User: The target is a bacterial acyl-phosphate glycerol 3-phosphate acyltransferase.

Target sequence: MSLVGRFIYFLMGWHFEPLPPYFSSKHVIIGFPHTSNMDTVRAFAGFRIVRRTGHIMIKKEWFFRPLSFILKAIGGIPVNRSASQGVVEQMVEIFKTRDEFLLAIVPEGTRKKIRTIKTGFWHIARAADVSIICWYLDNQNKTSRWLGEIIPGEDKIADLILIRDIYEKAGYRFPLDITSLSQEKEENSTAKQSAK

Starting minibinder: SKKEKKIKKKIKKLIKKVIEKAGDAYDKIEAHGNAEEEIVYDIALFSFFAIMFAIDNPTEEAIDLLKSGLDILDALIENAADKEAVKEILN

Predicted complex (target, then binder):
Amino acid sequence: MSLVGRFIYFLMGWHFEPLPPYFSSKHVIIGFPHTSNMDTVRAFAGFRIVRRTGHIMIKKEWFFRPLSFILKAIGGIPVNRSASQGVVEQMVEIFKTRDEFLLAIVPEGTRKKIRTIKTGFWHIARAADVSIICWYLDNQNKTSRWLGEIIPGEDKIADLILIRDIYEKAGYRFPLDITSLSQEKEENSTAKQSAK
Amino acid sequence: SKKEKKIKKKIKKLIKKVIEKAGDAYDKIEAHGNAEEEIVYDIALFSFFAIMFAIDNPTEEAIDLLKSGLDILDALIENAADKEAVKEILN
């Protein structure tokens, strides 16, 4: 039984919810908000409490000795953003080659100073044929929460709406901009057809 | 302020020491065949916690936490041959 993870949660005054019954060996886990480095600590400590390893993508350049020991030991995954193989393909390969793999992704970003949702997590989950778990760090109530699970289908926008509904039912905002995503999907489809 | 700059400078030095000693503790524990996955994870986790706390909170409290972390790492290095002692230190 790990006491380090529980000790960290105790010191911070936080509560970690038990794993829900749908938790399995492989998932993409989306989580937010990510407002400080301590949110990352809470993620690693929480996974330690439940005796799992949550993996986070980290730039390959950070994996020098002795820092690489700390990062690898807590579940950091080196990614090479300069490689010809894209980040989605790199993560899908890991999902295909491991018996257990939990990939934690912060889906929130900014576009023109507006909070928005990045959809790379959906593409990884779809291509790897794994479900998406909705997780939230509730700083107001100091609770790490498991909100639900989505099995990605063929319609990205439909799945993002289901995810938004999960978060909003729990009382949290999910900053989904359907108009921008629909416009981005239209532009990407035209570009792919032209490249053929 | 100059006091805040002095605290941040001291934190940078302590963080570097924590990173180096965490590696040293792992190396010594591994050399004695005591580097179980859970032990290795716990060394890295508390080291990561202390570092991230100090980065987010550059205060004298963070200095105390980093120094406490270094004391734990020193104890792990000194007791690397005794797996039960290592587990007790991480407890």

Reply: Every structure here is a prediction, and binding outcomes are deduced from those predictions, never measured.

User: What does L45Q+M52Q do to the binder?

Reply: Both sit on binder helix 2, where L45 contacts target V4, I8, F44, A45 and R48, and M52 meets target N37 and V41. Computed binding drops sharply, and no reliable complex emerges. Polar glutamines probably suit this largely hydrophobic surface poorly, though neither edit is isolated.

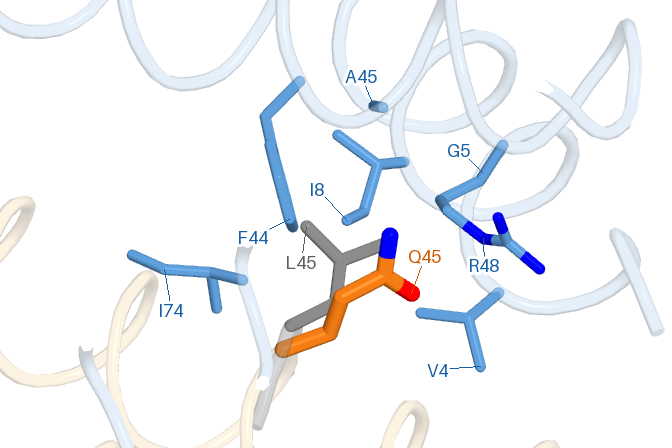
L45Q near target V4, I8 and F44, with the old side chain gray, the new one orange and target residues blue. These views use one predicted model apiece and draw its polar contacts as dashes; a bond that most other predictions lack is treated as absent in the text.

User: What about I19G+F48Q?

Reply: I19, on binder helix 1, touches target P66, L67 and I70, while F48 nestles among target T40, V41, F44, I70 and I74. Predicted affinity falls. G19 makes no lasting contact and Q48 keeps only V41, so lost hydrophobic packing is the likely cost.

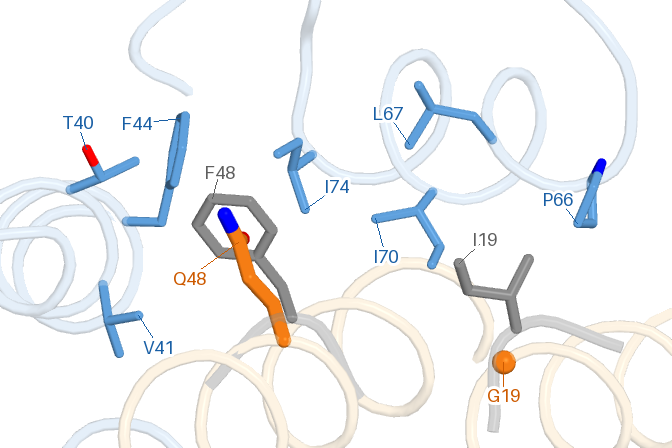
I19G+F48Q with target V41, F44, P66, L67 and I70.

User: And Y26V+D42N?

Reply: Y26 rests on target F69. D42 hydrogen-bonds to target S2, touches V4 and forms a salt bridge with R48. The calculation disfavors this design. V26 still reaches F69, but N42 retains only V4. Losing the charge may matter, as may shrinking position 26.

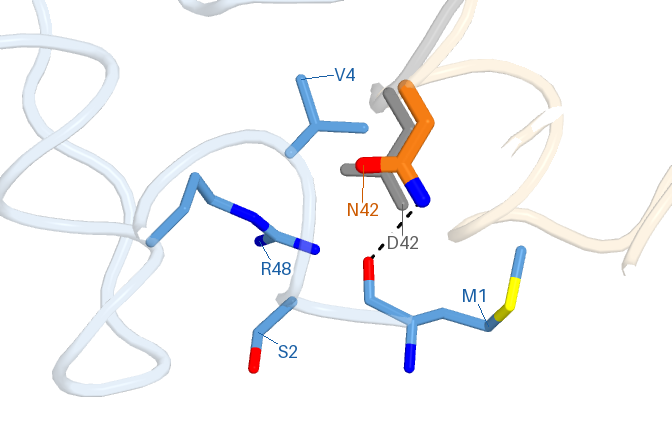
D42N beside target S2, V4 and R48.

User: How does F46K fare?

Reply: F46, on binder helix 2, only grazes target V4. Computed binding goes up, and this design becomes the parent sequence. K46 lies against target V4 and F7, plausibly using its flexible hydrocarbon stem while its charge stays in water.

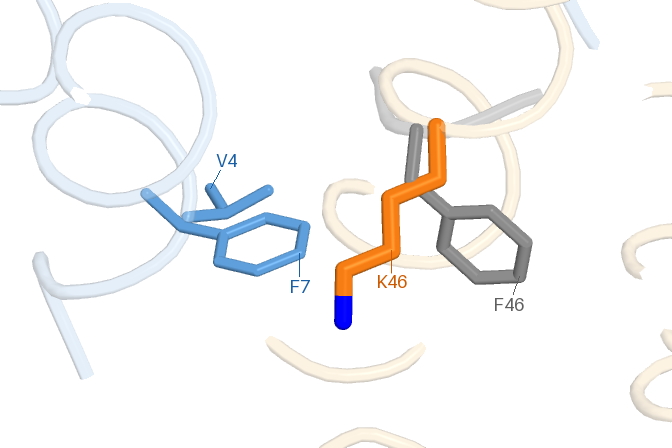
F46K beside target V4 and F7.

User: What happens with L45P?

Reply: In the parent sequence, L45 contacts target V4, I8, A45 and I74. Predicted affinity falls steeply, leaving the binder's placement uncertain. Proline likely disrupts helix 2 while also removing leucine's packing.

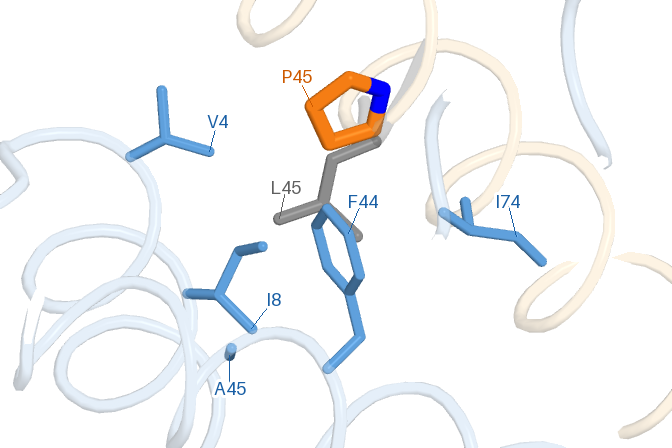
L45P among target V4, I8, A45 and I74.

User: And K46L?

Reply: K46 spans target V4 and F7. Computed binding goes down. L46 touches only V4, suggesting that reach matters more here than hydrophobicity alone.

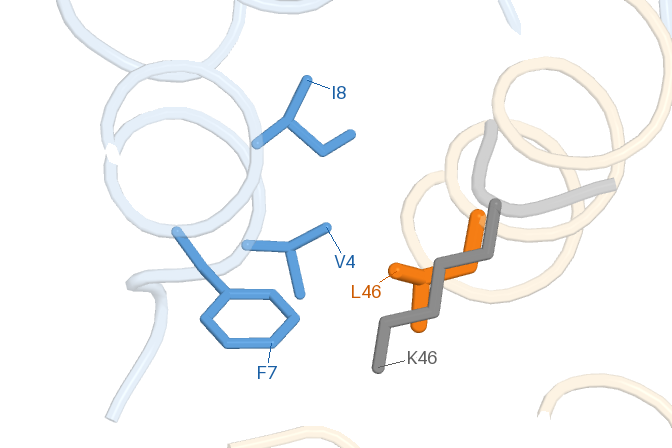
K46L near target V4, F7 and I8.

User: What does K46Y+F48S do?

Reply: K46 meets target V4 and F7, and F48 fits among target T40, V41, F44, I70, L71 and I74. The design is strongly disfavored by the calculation, with no dependable binding mode. Small, polar serine probably leaves the ring's space unfilled, although the tyrosine may contribute.

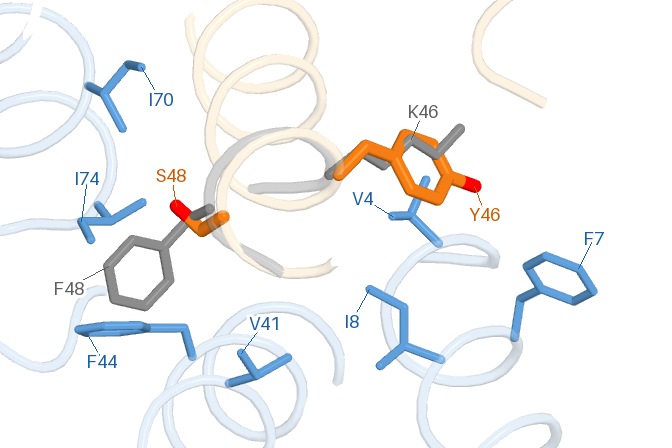
K46Y+F48S with target V4, F7, F44, I70 and I74.

User: How about I19M+E38D?

Reply: I19 touches target P66 and L67, and E38 pairs with target R48. Predicted affinity is essentially unchanged, so the parent sequence stays. M19 adds target I70 and D38 keeps the salt bridge. Both edits preserve side-chain character, which may explain the tie.

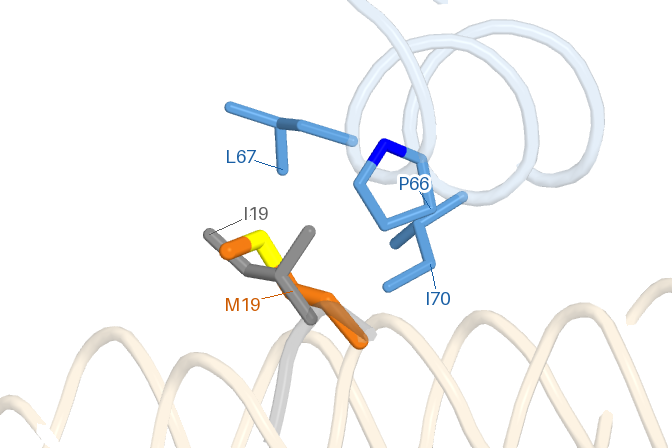
I19M beside target P66, L67 and I70.

User: And A22L?

Reply: A22, on binder helix 1, sits against target I70. Computed binding goes down sharply. L22 reaches target F69 as well as I70, but binder S47 and F48 both lose I70. The added bulk may crowd a snug junction and displace helix 2.

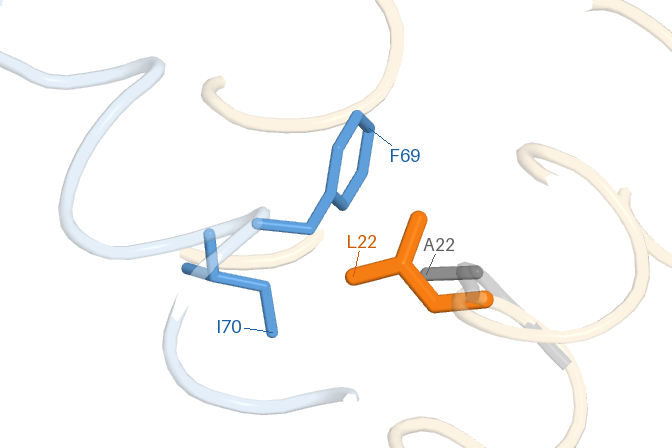
A22L next to target F69 and I70.

User: What comes of D56G?

Reply: D56, on binder helix 2, hydrogen-bonds to the target's N37 side chain and the backbone of N37 and M38. Predicted affinity plunges, and no convincing complex forms. Aspartate probably caps the start of a target helix by accepting backbone hydrogen bonds, a job glycine has no side chain for.

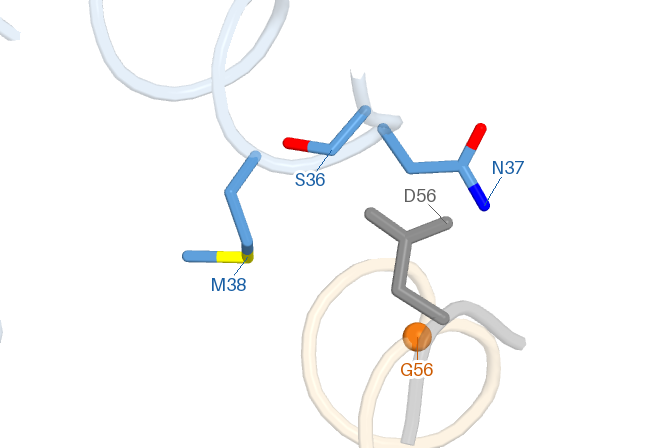
D56G near target S36, N37 and M38.

User: What about Y26K+E38D?

Reply: Y26 leans on target F69, and E38 bridges to target R48. The calculation favors this design, making it the parent sequence. K26 and D38 keep those partners, while binder D42 regains its bonds to target S2 and R48, and binder I19 regains target I70. These indirect gains may explain the result, but neither edit is tested alone.

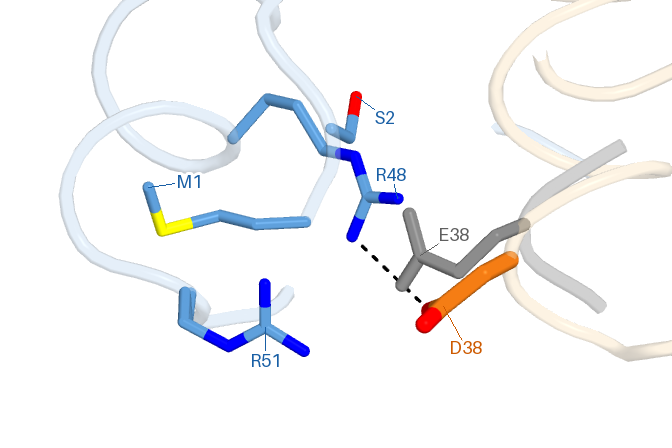
E38D with target M1, S2, R48 and R51.

User: And F49Y?

Reply: F49, on binder helix 2, lies among target I8, L11, M38 and V41. Computed binding drops steeply. The binder docks differently, and Y49 has no consistent target contact. This nonpolar patch probably cannot accommodate a buried hydroxyl.

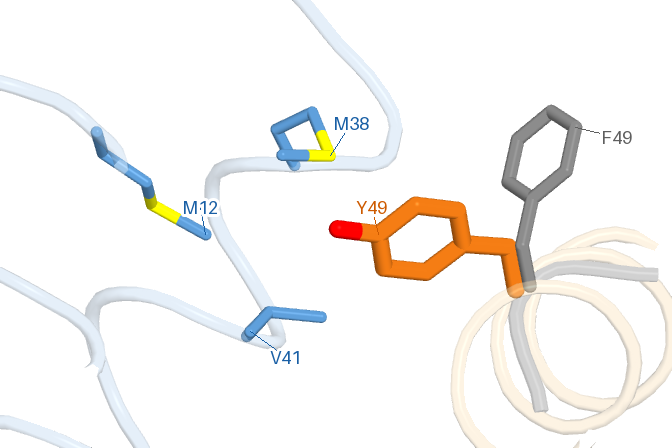
F49Y near target M12, M38 and V41, with the old binder overlaid on the new pose.

User: How does Y41Q+L76I do?

Reply: Y41 contacts target R48, A73 and I74, whereas L76, on binder helix 3, has no regular target partner. The calculation heavily disfavors the pair. Q41 hydrogen-bonds to target R48 and T53 but leaves A73 and I74. Those bonds may not repay the lost aromatic packing, and L76I could also disturb the binder's fold.

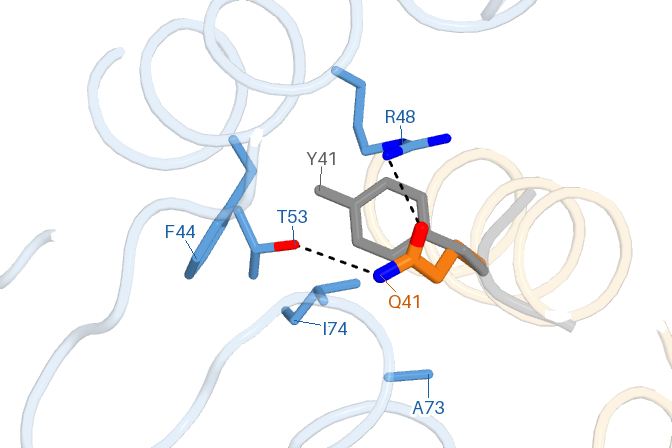
Y41Q among target R48, T53, A73 and I74.

User: What about I19M+G23L?

Reply: On binder helix 1, I19 touches target P66, L67 and I70, while G23 just brushes target F69. Predicted affinity rises, and both edits enter the parent sequence. M19 adds target F64, and L23 covers target R65, P66 and F69. Broader hydrophobic coverage is the likely reason, though each edit's share is unknown.

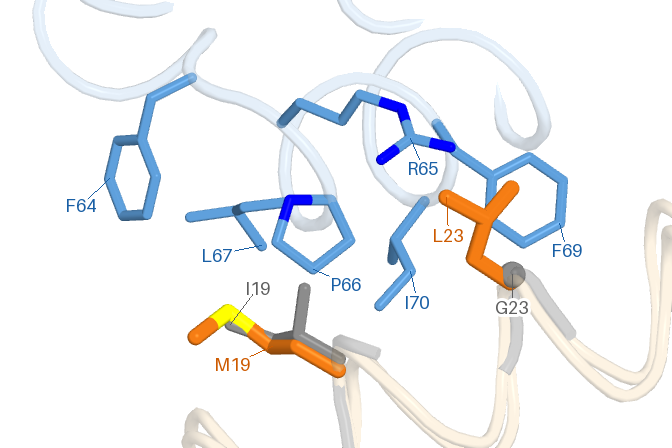
I19M+G23L against target F64, R65, P66, L67, F69 and I70.

User: And L45F?

Reply: L45 now contacts target V4, I8, F44, A45 and R48. Computed binding goes down by a wide margin. F45 trades R48 for target V41 and I74, while binder F49 loses target L11. Despite its wider reach, the ring may be too bulky and shift its neighbors.

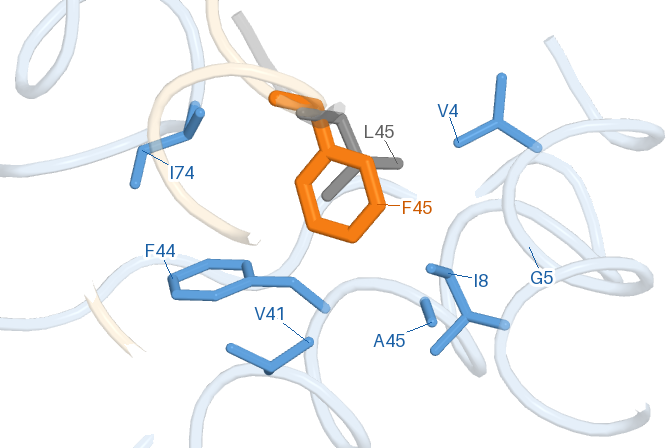
L45F among target V4, I8, V41, F44 and I74.

User: What does the reversal K46F do?

Reply: In this parent sequence, K46 touches only target V4. Predicted affinity holds about level, and lysine stays. F46 merely skims V4. Lysine's earlier advantage may have depended on reaching target F7, which it no longer does.

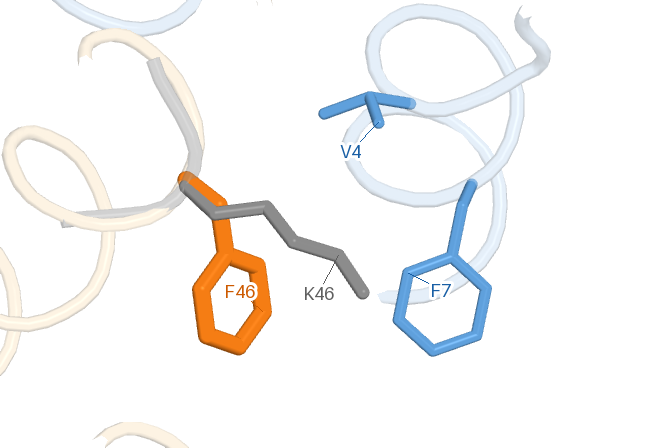
K46F beside target V4 and F7.

User: And A44I+D56L?

Reply: A44 sits against target I70, and D56 hydrogen-bonds to target N37 and M38. This design is strongly disfavored by the calculation and has no trustworthy docking position. Leucine cannot make those bonds, which fits the D56G result, though isoleucine may also crowd I70.

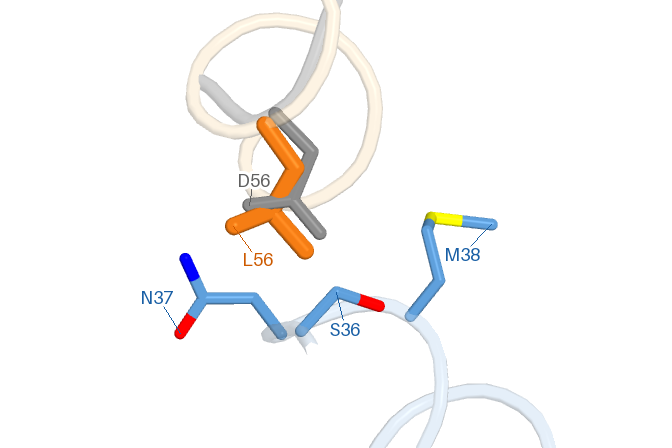
D56L near target S36, N37 and M38, with the variant overlaid on the earlier design's pose.

User: Which design is best overall?

Reply: The one carrying I19M+G23L+Y26K+E38D+F46K. Its predicted affinity is far above the starting design's, and its interface is modelled with confidence.

Final sequence: SKKEKKIKKKIKKLIKKVMEKALDAKDKIEAHGNAEEDIVYDIALKSFFAIMFAIDNPTEEAIDLLKSGLDILDALIENAADKEAVKEILN

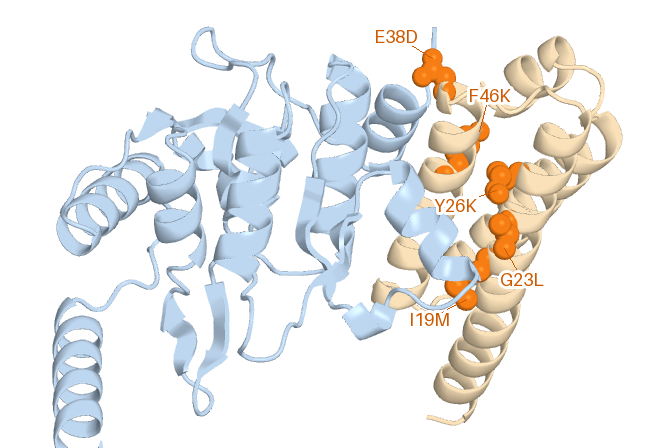
The whole final complex, with the target pale blue, the binder pale orange and side chains that differ from the start as orange spheres.

User: What does this target want from a binder?

Reply: The predictions favor a closely fitted hydrophobic face on binder helix 2, with L45, F48, F49 and M52 covering the surface around target I8, M38, V41, F44 and I70, and aromatic binder Y41 alongside. Acids flank that face: binder D56 bonds to target N37 and M38, while binder D42 and either acid at 38 pair with target R48.

On helix 1, they favor M19 and L23 together against the target's F64 to I70 stretch, and K26, introduced with D38, beside target F69. Lysine suits binder position 46, although its edge over phenylalanine depends on context.

They argue against extra bulk at binder positions 22 and 45, proline at 45, a hydroxyl at 49 and losing the aspartate at 56. Polar replacements at 41, 45, 48 and 52, and a neutral residue at 42, also look unfavorable, though that evidence comes only from paired edits.